# Substitutions in a minibinder against a CGNR zinc finger protein

The target is a CGNR zinc finger domain-containing protein from Pseudomonadota.

Target sequence: MTEEKWNWLGDHLAVDLANTVRRRGERMAELLSDTAALEEWFRHERERLPEPGTIDEGLLSAFLALRDDTLSLLRAAVAGEALPEPAVARVNAIVTSTPLPRVLGERPRQRHRLPARSGDAHRDVLATLADAVVDLLGDEQLYRLAFCDAPSCGQFFHRQRPNQSWCCPACGDRVRAARHHHRRTGGRDER

Starting minibinder: FLKGYKFKSKKERKEAEDYLLRLASIYARKKKKYKREGDSEKFAKVKAKYQFARRAYFGLFGD

Here is the predicted structure of the unmutated complex.
Amino acid sequence: MTEEKWNWLGDHLAVDLANTVRRRGERMAELLSDTAALEEWFRHERERLPEPGTIDEGLLSAFLALRDDTLSLLRAAVAGEALPEPAVARVNAIVTSTPLPRVLGERPRQRHRLPARSGDAHRDVLATLADAVVDLLGDEQLYRLAFCDAPSCGQFFHRQRPNQSWCCPACGDRVRAARHHHRRTGGRDER
Amino acid sequence: FLKGYKFKSKKERKEAEDYLLRLASIYARKKKKYKREGDSEKFAKVKAKYQFARRAYFGLFGD
């Protein structure tokens, strides 16, 4: 059972993409170590993504490339810094080559994206993810995007309140438990 | 950072402004606390978050 592996937040699609790299102790941890792990990730996101087709090493390689660009973009965003130009260029190249146009629904204020129709399931799923990266970085709530500094976490998340220090209560509980174990008085960085 | 961003309503603009002012206030206090305590690692982390709050605020609301 690997439920603890994911600690799934279910945040914005691009945030869940970035959260496939974590912090385990003092080291970075890759959660997408093989195609089986990528298959698990797609199961968590299946309602928001088109069918990826065969999940093979080619898809894994391309997925990780987009994920790494997403990481560099989100790290800059939470630091309040300019977005790195190479990552912007690569994400834009995907989106412009395989666009997901928006169309009207049947009722007022309803709209949706059409599925990509490149003829390649891998290309279509990657374009959907790249579109989500653009959507996240252009979102009106981008200023709420934060990074969880709790040991053994390293997830991005949207703060709901300014004093929220951790991506979830479990991370806060884990920090307090660790300090108590070391016989130190409890003191939370941000609450 | 965030210069030129457009809010869809005055309510959304006010909400963002109040949020960022509170965020900056929270981290300003924590920055002072960790400087007094000599905790340079926590000070650096909190200072970075304070700087983010300021950059975001002035990007969205500065002249």
């Amino acid at each position: 059972m690997t439920e603890e592996k994911w600690n799934w937040l279910g945040d914005h699609l691009a945030v869940d993409l970035a959260n496939t790299v974590r912090r385990r102790g003092e080291r970075m941890a890759e959660l997408l170590s093989d195609t089986a792990a990528l298959e698990e990730w797609f199961r968590h996101e299946r309602e928001r993504l088109p069918e990826p087709g065969t999940i093979d090493e080619g898809l894994l390689s391309a997925f990780l490339a987009l994920r790494d660009d997403t990481l560099s973009l989100l790290r800059a965003a939470v630091a309040g810094e300019a977005l790195p130009e190479p990552a912007v260029a690569r994400v834009n190249a995907i989106v412009t080559s395989t666009p997901l146009p928006r169309v009207l629904g049947e009722r007022p204020r309803q709209r949706h994206r059409l599925p990509a129709r490149s003829g390649d399931a891998h290309r279509d799923v990657l374009a959907t993810l790249a579109d989500a990266v653009v959507d996240l970085l252009g979102d009106e709530q981008l200023y709420r995007l934060a990074f969880c500094d709790a040991p053994s976490c390293g997830q991005f998340f949207h703060r709901q309140r300014p004093n929220q220090s951790w991506c979830c209560p479990a991370c806060g509980d884990r920090v307090r438990a660790a300090r108590h174990h070391h016989r130190r008085t409890g003191g939370r960085d941000e609450r | 950072f965030l210069k030129g961003y457009k809010f869809k309503s005055k309510k959304e603009r006010k909400e963002a402004e109040d949020y960022l002012l509170r965020l900056a206030s929270i981290y300003a206090r924590k920055k002072k606390k960790y400087k007094r305590e000599g905790d340079s690692e926590k000070f650096a982390k909190v200072k970075a978050k304070y700087q983010f709050a300021r950059r975001a605020y002035f990007g969205l609301f500065g002249d």

All structures and changes in binding described here are computer predictions, not laboratory measurements.

## D39E

With D39E, the binder is less likely to bind, by the model. D39 sits in the binder's loop between helices 1 and 2 and makes no lasting contact with the target. Glutamate keeps the charge and adds just a methylene, yet the model can no longer place the mutant reliably. The contacts don't explain this, and the starting design remains the current lead.

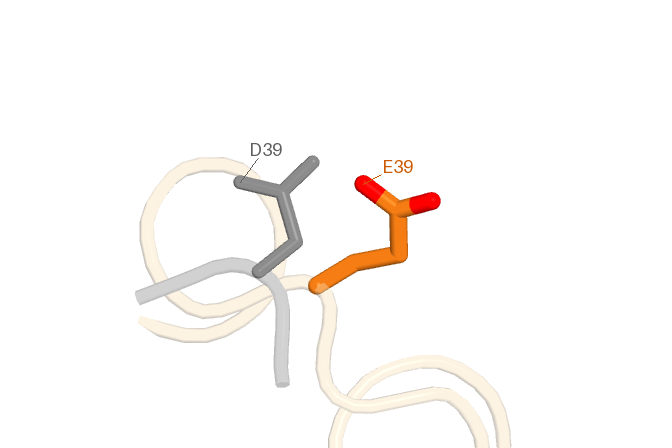
D39E on the binder, with the old side chain in gray and the new one in orange; target residues, blue in these close-ups, are too far away to appear here. The close-ups each come from a single predicted structure, whose polar contacts are dashed; only those that persist from model to model count as bonds in the text.

## I26V

Predicted affinity falls with I26V. In helix 1 of the binder, I26 rests against the target's P162 and N163, whereas the valine mutant has no dependable docked structure. Valine is a carbon shorter, so it may not reach far enough to cover this target loop. I26 stays.

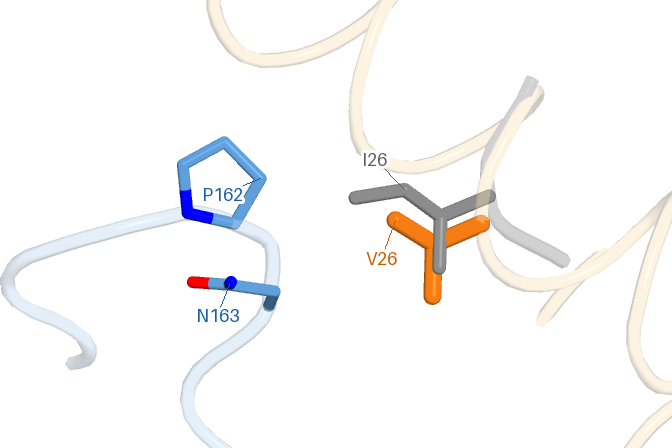
I26V on the binder, beside target residues P162 and N163.

## R22E/K30R/F52L

R22E/K30R/F52L is expected to hurt badly. In the current lead, R22 on helix 1 lies against the target's P162, and K30 only grazes the target's E190 and R191. F52, on binder helix 2, covers a patch formed by the target's V78, G80 and Y143.

The mutant's placement is too uncertain to read new contacts from. Leucine could cover that patch less fully than an aromatic ring does, but this mutant cannot tell the substitutions apart. It is set aside.

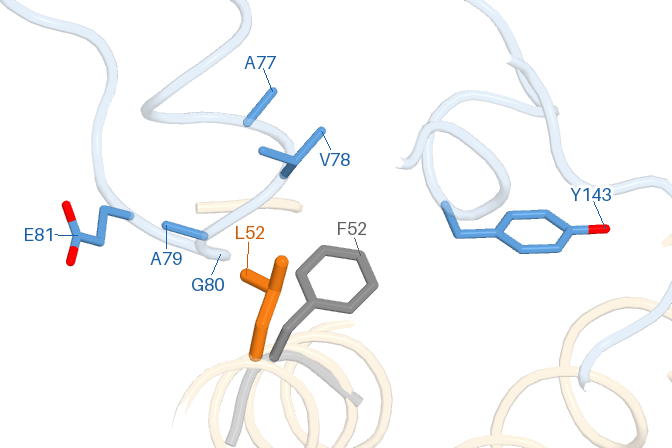
F52L, with the mutant laid onto the earlier design's pose, among target residues A77, V78, A79, G80, E81 and Y143.

## R22E

On its own, R22E raises predicted affinity. The binder's E22 lies against the target's P162 just as arginine did, so no new contact accounts for the gain. A negative charge might be more comfortable near the target's R161, though that is only a guess.

This mutant becomes the current lead. It also suggests that the previous loss came from K30R, F52L or the combination.

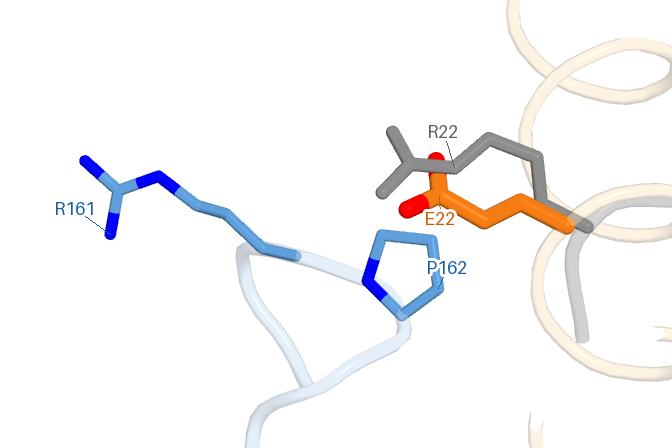
R22E on the binder, next to target residues R161 and P162.

## K8S

The K8S mutant is more likely to bind, by the model. K8, in the binder's loop before helix 1, simply leans on the target's E140. Serine hydrogen bonds to E140 through both its hydroxyl and its backbone. A short polar side chain probably holds this carboxylate more precisely than a long, mobile lysine can.

Other contacts shift too. The binder's E12 now touches target E140 and hydrogen bonds to Q141, and the binder's R55 settles against target G80. Binder Y5 loses a hydrogen bond to the backbone of target D139. K8S joins R22E in the current lead.

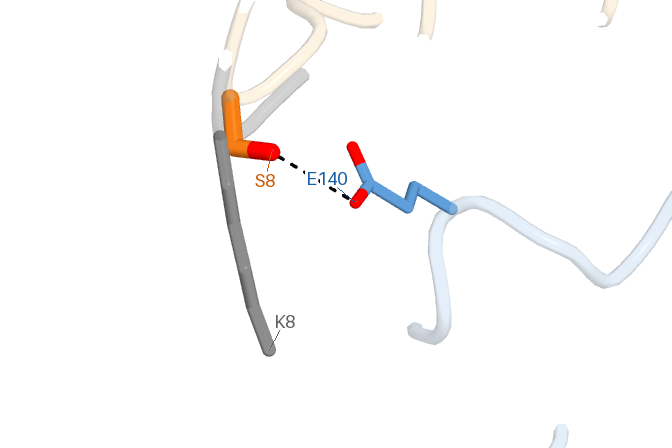
K8S on the binder, with target residue E140.

## K33R

K33R leaves predicted affinity about where it was. K33, on binder helix 1, hydrogen bonds to the backbone of the target's D189 and lies along R191. Arginine gives up both contacts and puts its positive charge near R191. Since that costs nothing noticeable, the target's C-terminal tail probably contributes little here. The current lead keeps K33.

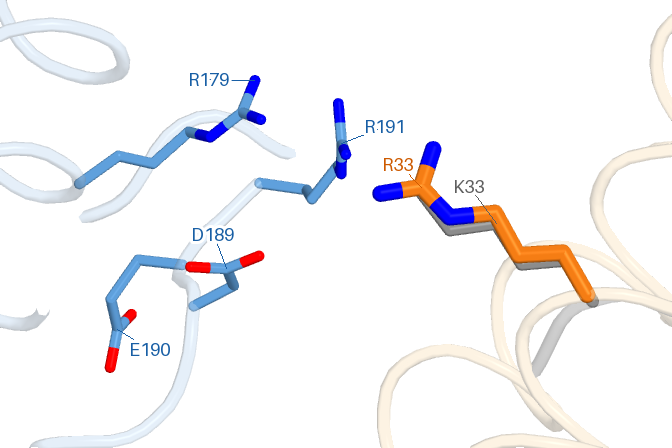
K33R on the binder, near target residues R179, D189, E190 and R191.

## F7W/K33R/F52K

Predicted affinity drops sharply for F7W/K33R/F52K. Beforehand, the binder's loop residue F7 touches the target's E140, K33 reaches the target's tail, and F52 covers the target's V78, A79, G80 and Y143. Afterwards the model finds no convincing arrangement for the complex.

K33R was neutral alone, which points toward the other substitutions. Tryptophan may be too bulky beside E140, or lysine may bring an unwelcome charge to a largely nonpolar patch. Neither is isolated, and nothing is carried forward.

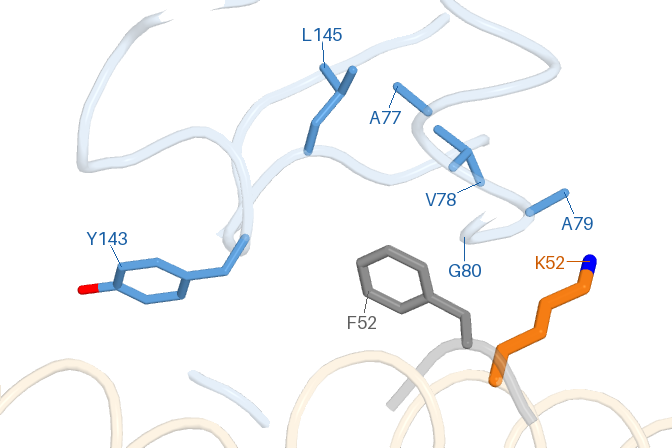
F52K on the binder, facing target residues A77, V78, A79, G80, Y143 and L145.

## Y5F/Y19F/D63Q

Y5F/Y19F/D63Q is expected to help. Y19, on binder helix 1, nestles among the target's Y143, R144, R159, R161 and P162 and hydrogen bonds to R159. Phenylalanine loses the hydrogen bond but keeps all those neighbors. In the binder's N-terminal loop, Y5 touches the target's E140 and hydrogen bonds to its backbone, while F5 just rests against D139 and E140. Binder residue 63 has no persistent target contact in either form.

Both hydroxyls therefore look dispensable. At position 19 the ring is probably what counts, since aromatic faces pair well with proline, arginine and other rings. The gain can't be assigned to any one substitution, and all three enter the current lead.

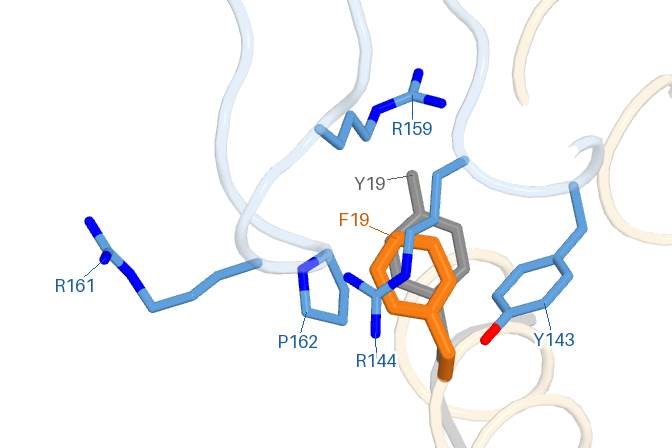
Y19F on the binder, surrounded by target residues Y143, R144, R159, R161 and P162.

## D39E on the current lead

In this background, D39E makes no real difference to predicted affinity. The binder's D39 now brushes the target's R188, and glutamate loses even that. The earlier penalty evidently depends on context, perhaps because the starting complex was more easily unsettled. D39 is retained.

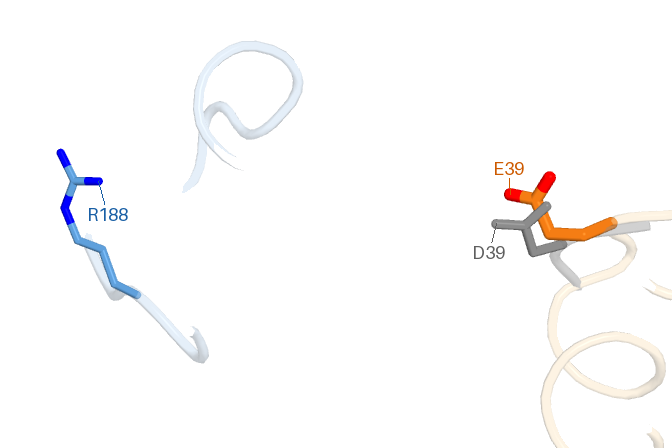
D39E on the binder, with target residue R188.

## F52N/A56I

Predicted affinity is higher with F52N/A56I, a pair of substitutions one turn apart on binder helix 2. F52 had covered the target's V78, G80 and Y143, while the smaller N52 touches A79. A56 had no regular target contact, but I56 reaches G80 and Y143. The binder's R55 also gains a salt bridge to target E81, while binder F1 and F5 lose touch with target A77 and D139, respectively.

The likely reading is that isoleucine takes over the nonpolar coverage that phenylalanine provided. That would fit the losses in the F52L and F52K mutants, which still had alanine at 56. Neither substitution is tested alone, and the pair goes into the current lead together.

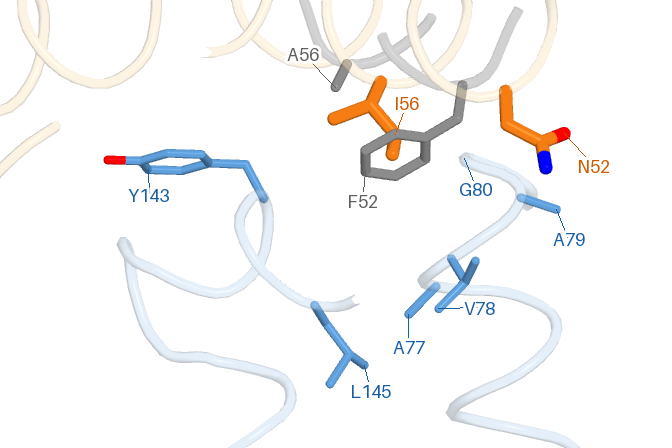
F52N and A56I on the binder, opposite target residues A77, V78, A79, G80, Y143 and L145.

## E22R

Restoring arginine with E22R leaves the binder about as likely to bind, by the model. Either side chain lies against the target's P162, presumably through its methylenes. This weakens the charge explanation for R22E, whose benefit does not show up in this background. E22 stays in the current lead.

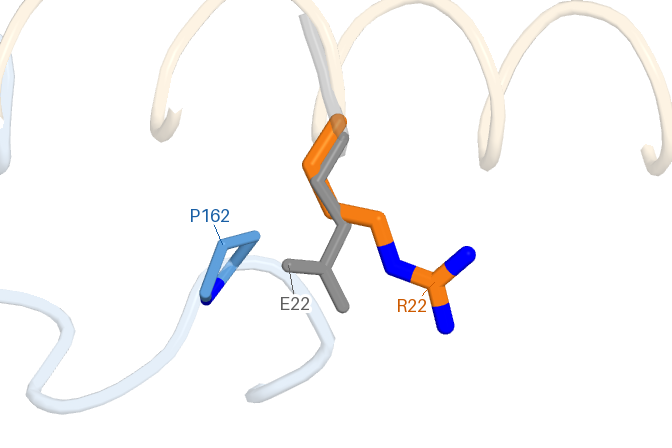
E22R on the binder, beside target residue P162.

## L23Q/L60F

L23Q/L60F makes the binder much less likely to bind, by the model. L23, on helix 1, sits against the target's R159 and P162. Glutamine keeps P162 and hydrogen bonds to its backbone, but loses R159. On binder helix 2, L60 only skims the target's Y143, whereas F60 presses against L142 and Y143.

Elsewhere, binder F5 picks up target G138 and binder N52 hydrogen bonds to the backbone of target V78, while binder E12 loses its hydrogen bond to target Q141. The new contacts do not rescue the mutant. A polar amide may be costly in leucine's place, or the larger ring at 60 may nudge the binder out of position. Both leucines stay.

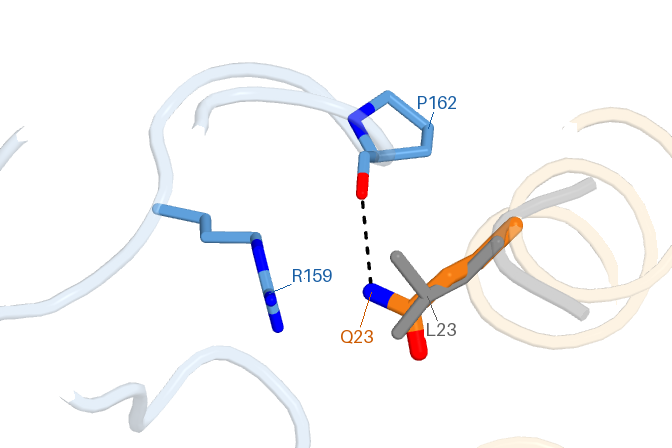
L23Q on the binder, with target residues R159 and P162.

## F19Q/R55Y/I56H

Predicted affinity is far lower for F19Q/R55Y/I56H, and the model cannot settle on a bound structure. In the current lead, the binder's F19 fills the site between the target's Y143 and P162, and I56 covers the target's G80 and Y143. The binder's R55 hydrogen bonds to the backbone of target A79, touches G80 and pairs with E81.

Glutamine and histidine make two nonpolar positions more polar, and tyrosine cannot form the salt bridge. Any of these could contribute, and the current lead is unchanged.

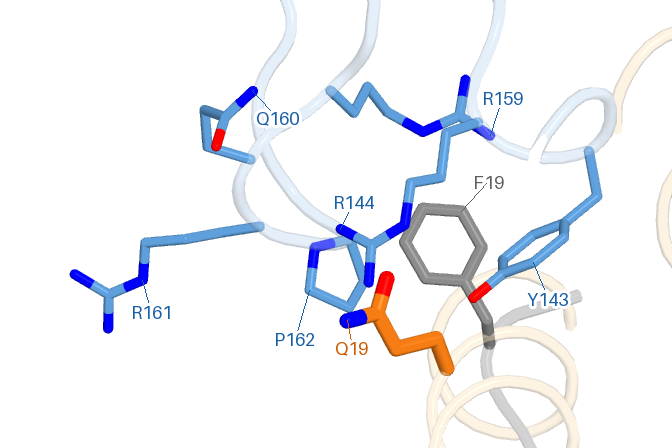
F19Q on the binder, among target residues Y143, R144, R159, Q160, R161 and P162.

## E12N/F19I/K42Q

The model expects E12N/F19I/K42Q to hurt a great deal. The binder's E12, on helix 1, hydrogen bonds to the target's Q141 but sits against the similarly negative E140. K42, on binder helix 2, is near the target's positive R179. Neutralizing both should ease repulsion, yet the mutant yields no trustworthy complex.

Suspicion falls on F19I, because a β-branched side chain cannot offer the flat face that F19 presents to the target's Y143, P162 and nearby arginines. Disturbing the Q141 hydrogen bond could also matter. None of the substitutions is kept.

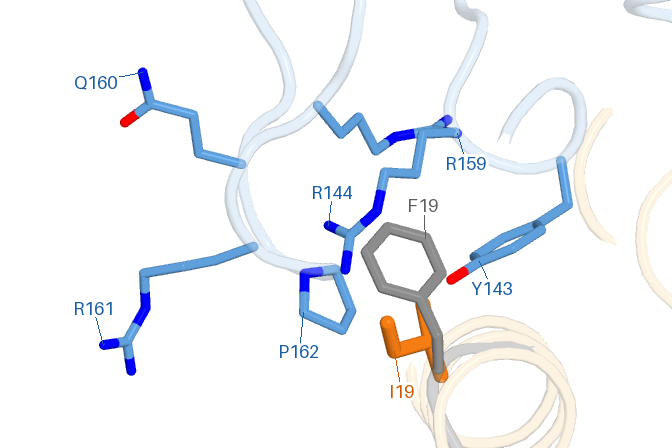
F19I, with the mutant laid onto the earlier design's pose, among target residues Y143, R144, R159, Q160, R161 and P162.

## F19M/K45I

With F19M/K45I, predicted affinity falls steeply. The binder's M19 still meets the target's Y143, R144, R161 and P162, but loses R159. On binder helix 2, K45 has no consistent target contact, and I45 only just reaches the target's D149.

Every mutant lacking a ring at 19 fares much worse, which suggests that hydrophobicity alone is not enough there. Each also carries other substitutions, so this remains an inference. The current lead stands.

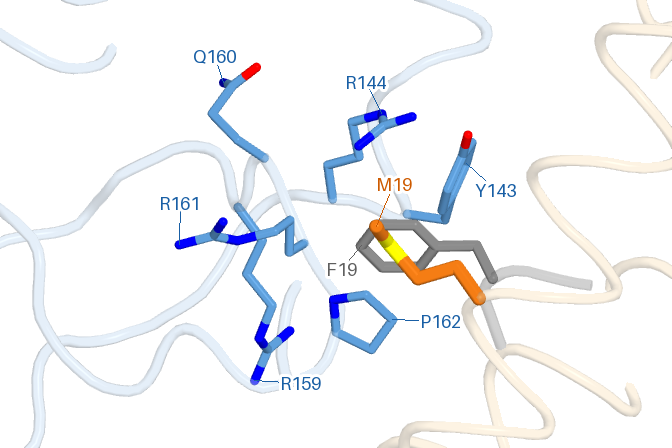
F19M on the binder, among target residues Y143, R144, R159, Q160, R161 and P162.

## The resulting design

The best design overall carries Y5F/K8S/Y19F/R22E/F52N/A56I/D63Q. Its predicted affinity is far higher than that of the starting design, and its interface is modelled with confidence.

Final sequence: FLKGFKFSSKKERKEAEDFLLELASIYARKKKKYKREGDSEKFAKVKAKYQNARRIYFGLFGQ

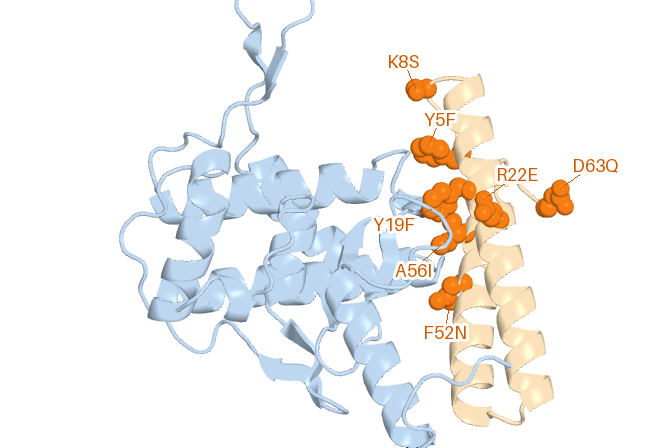
The whole final complex, with the target in pale blue, the binder in pale orange and the side chains that differ from the start as orange spheres.

## What this target wants from a binder

The predictions favor a largely nonpolar face on binder helix 1, spanning the target's Y143 and its R159 to N163 loop. That means an aromatic ring at 19, leucine at 23 and isoleucine at 26, with A16 and L20 against target Y143 and Y27 hydrogen bonding to target R159. Position 22 accepts either charge in the improved design.

On binder helix 2, they favor nonpolar coverage of the target's G80 and Y143, best supplied here by I56 together with N52. Around these patches, the preferred design makes polar contacts from binder S8 to target E140, E12 to Q141, E15 to R144, K49 to D149, and R55 to E81 and the A79 backbone.

The predictions argue against shortening binder I26. Less directly, they argue against removing the ring at 19, replacing F52 with nothing to cover its patch, and combining a polar residue at 23 with extra bulk at 60. The conservative swaps tried at binder positions 33 and 39, near the target's tail, bring no predicted gain.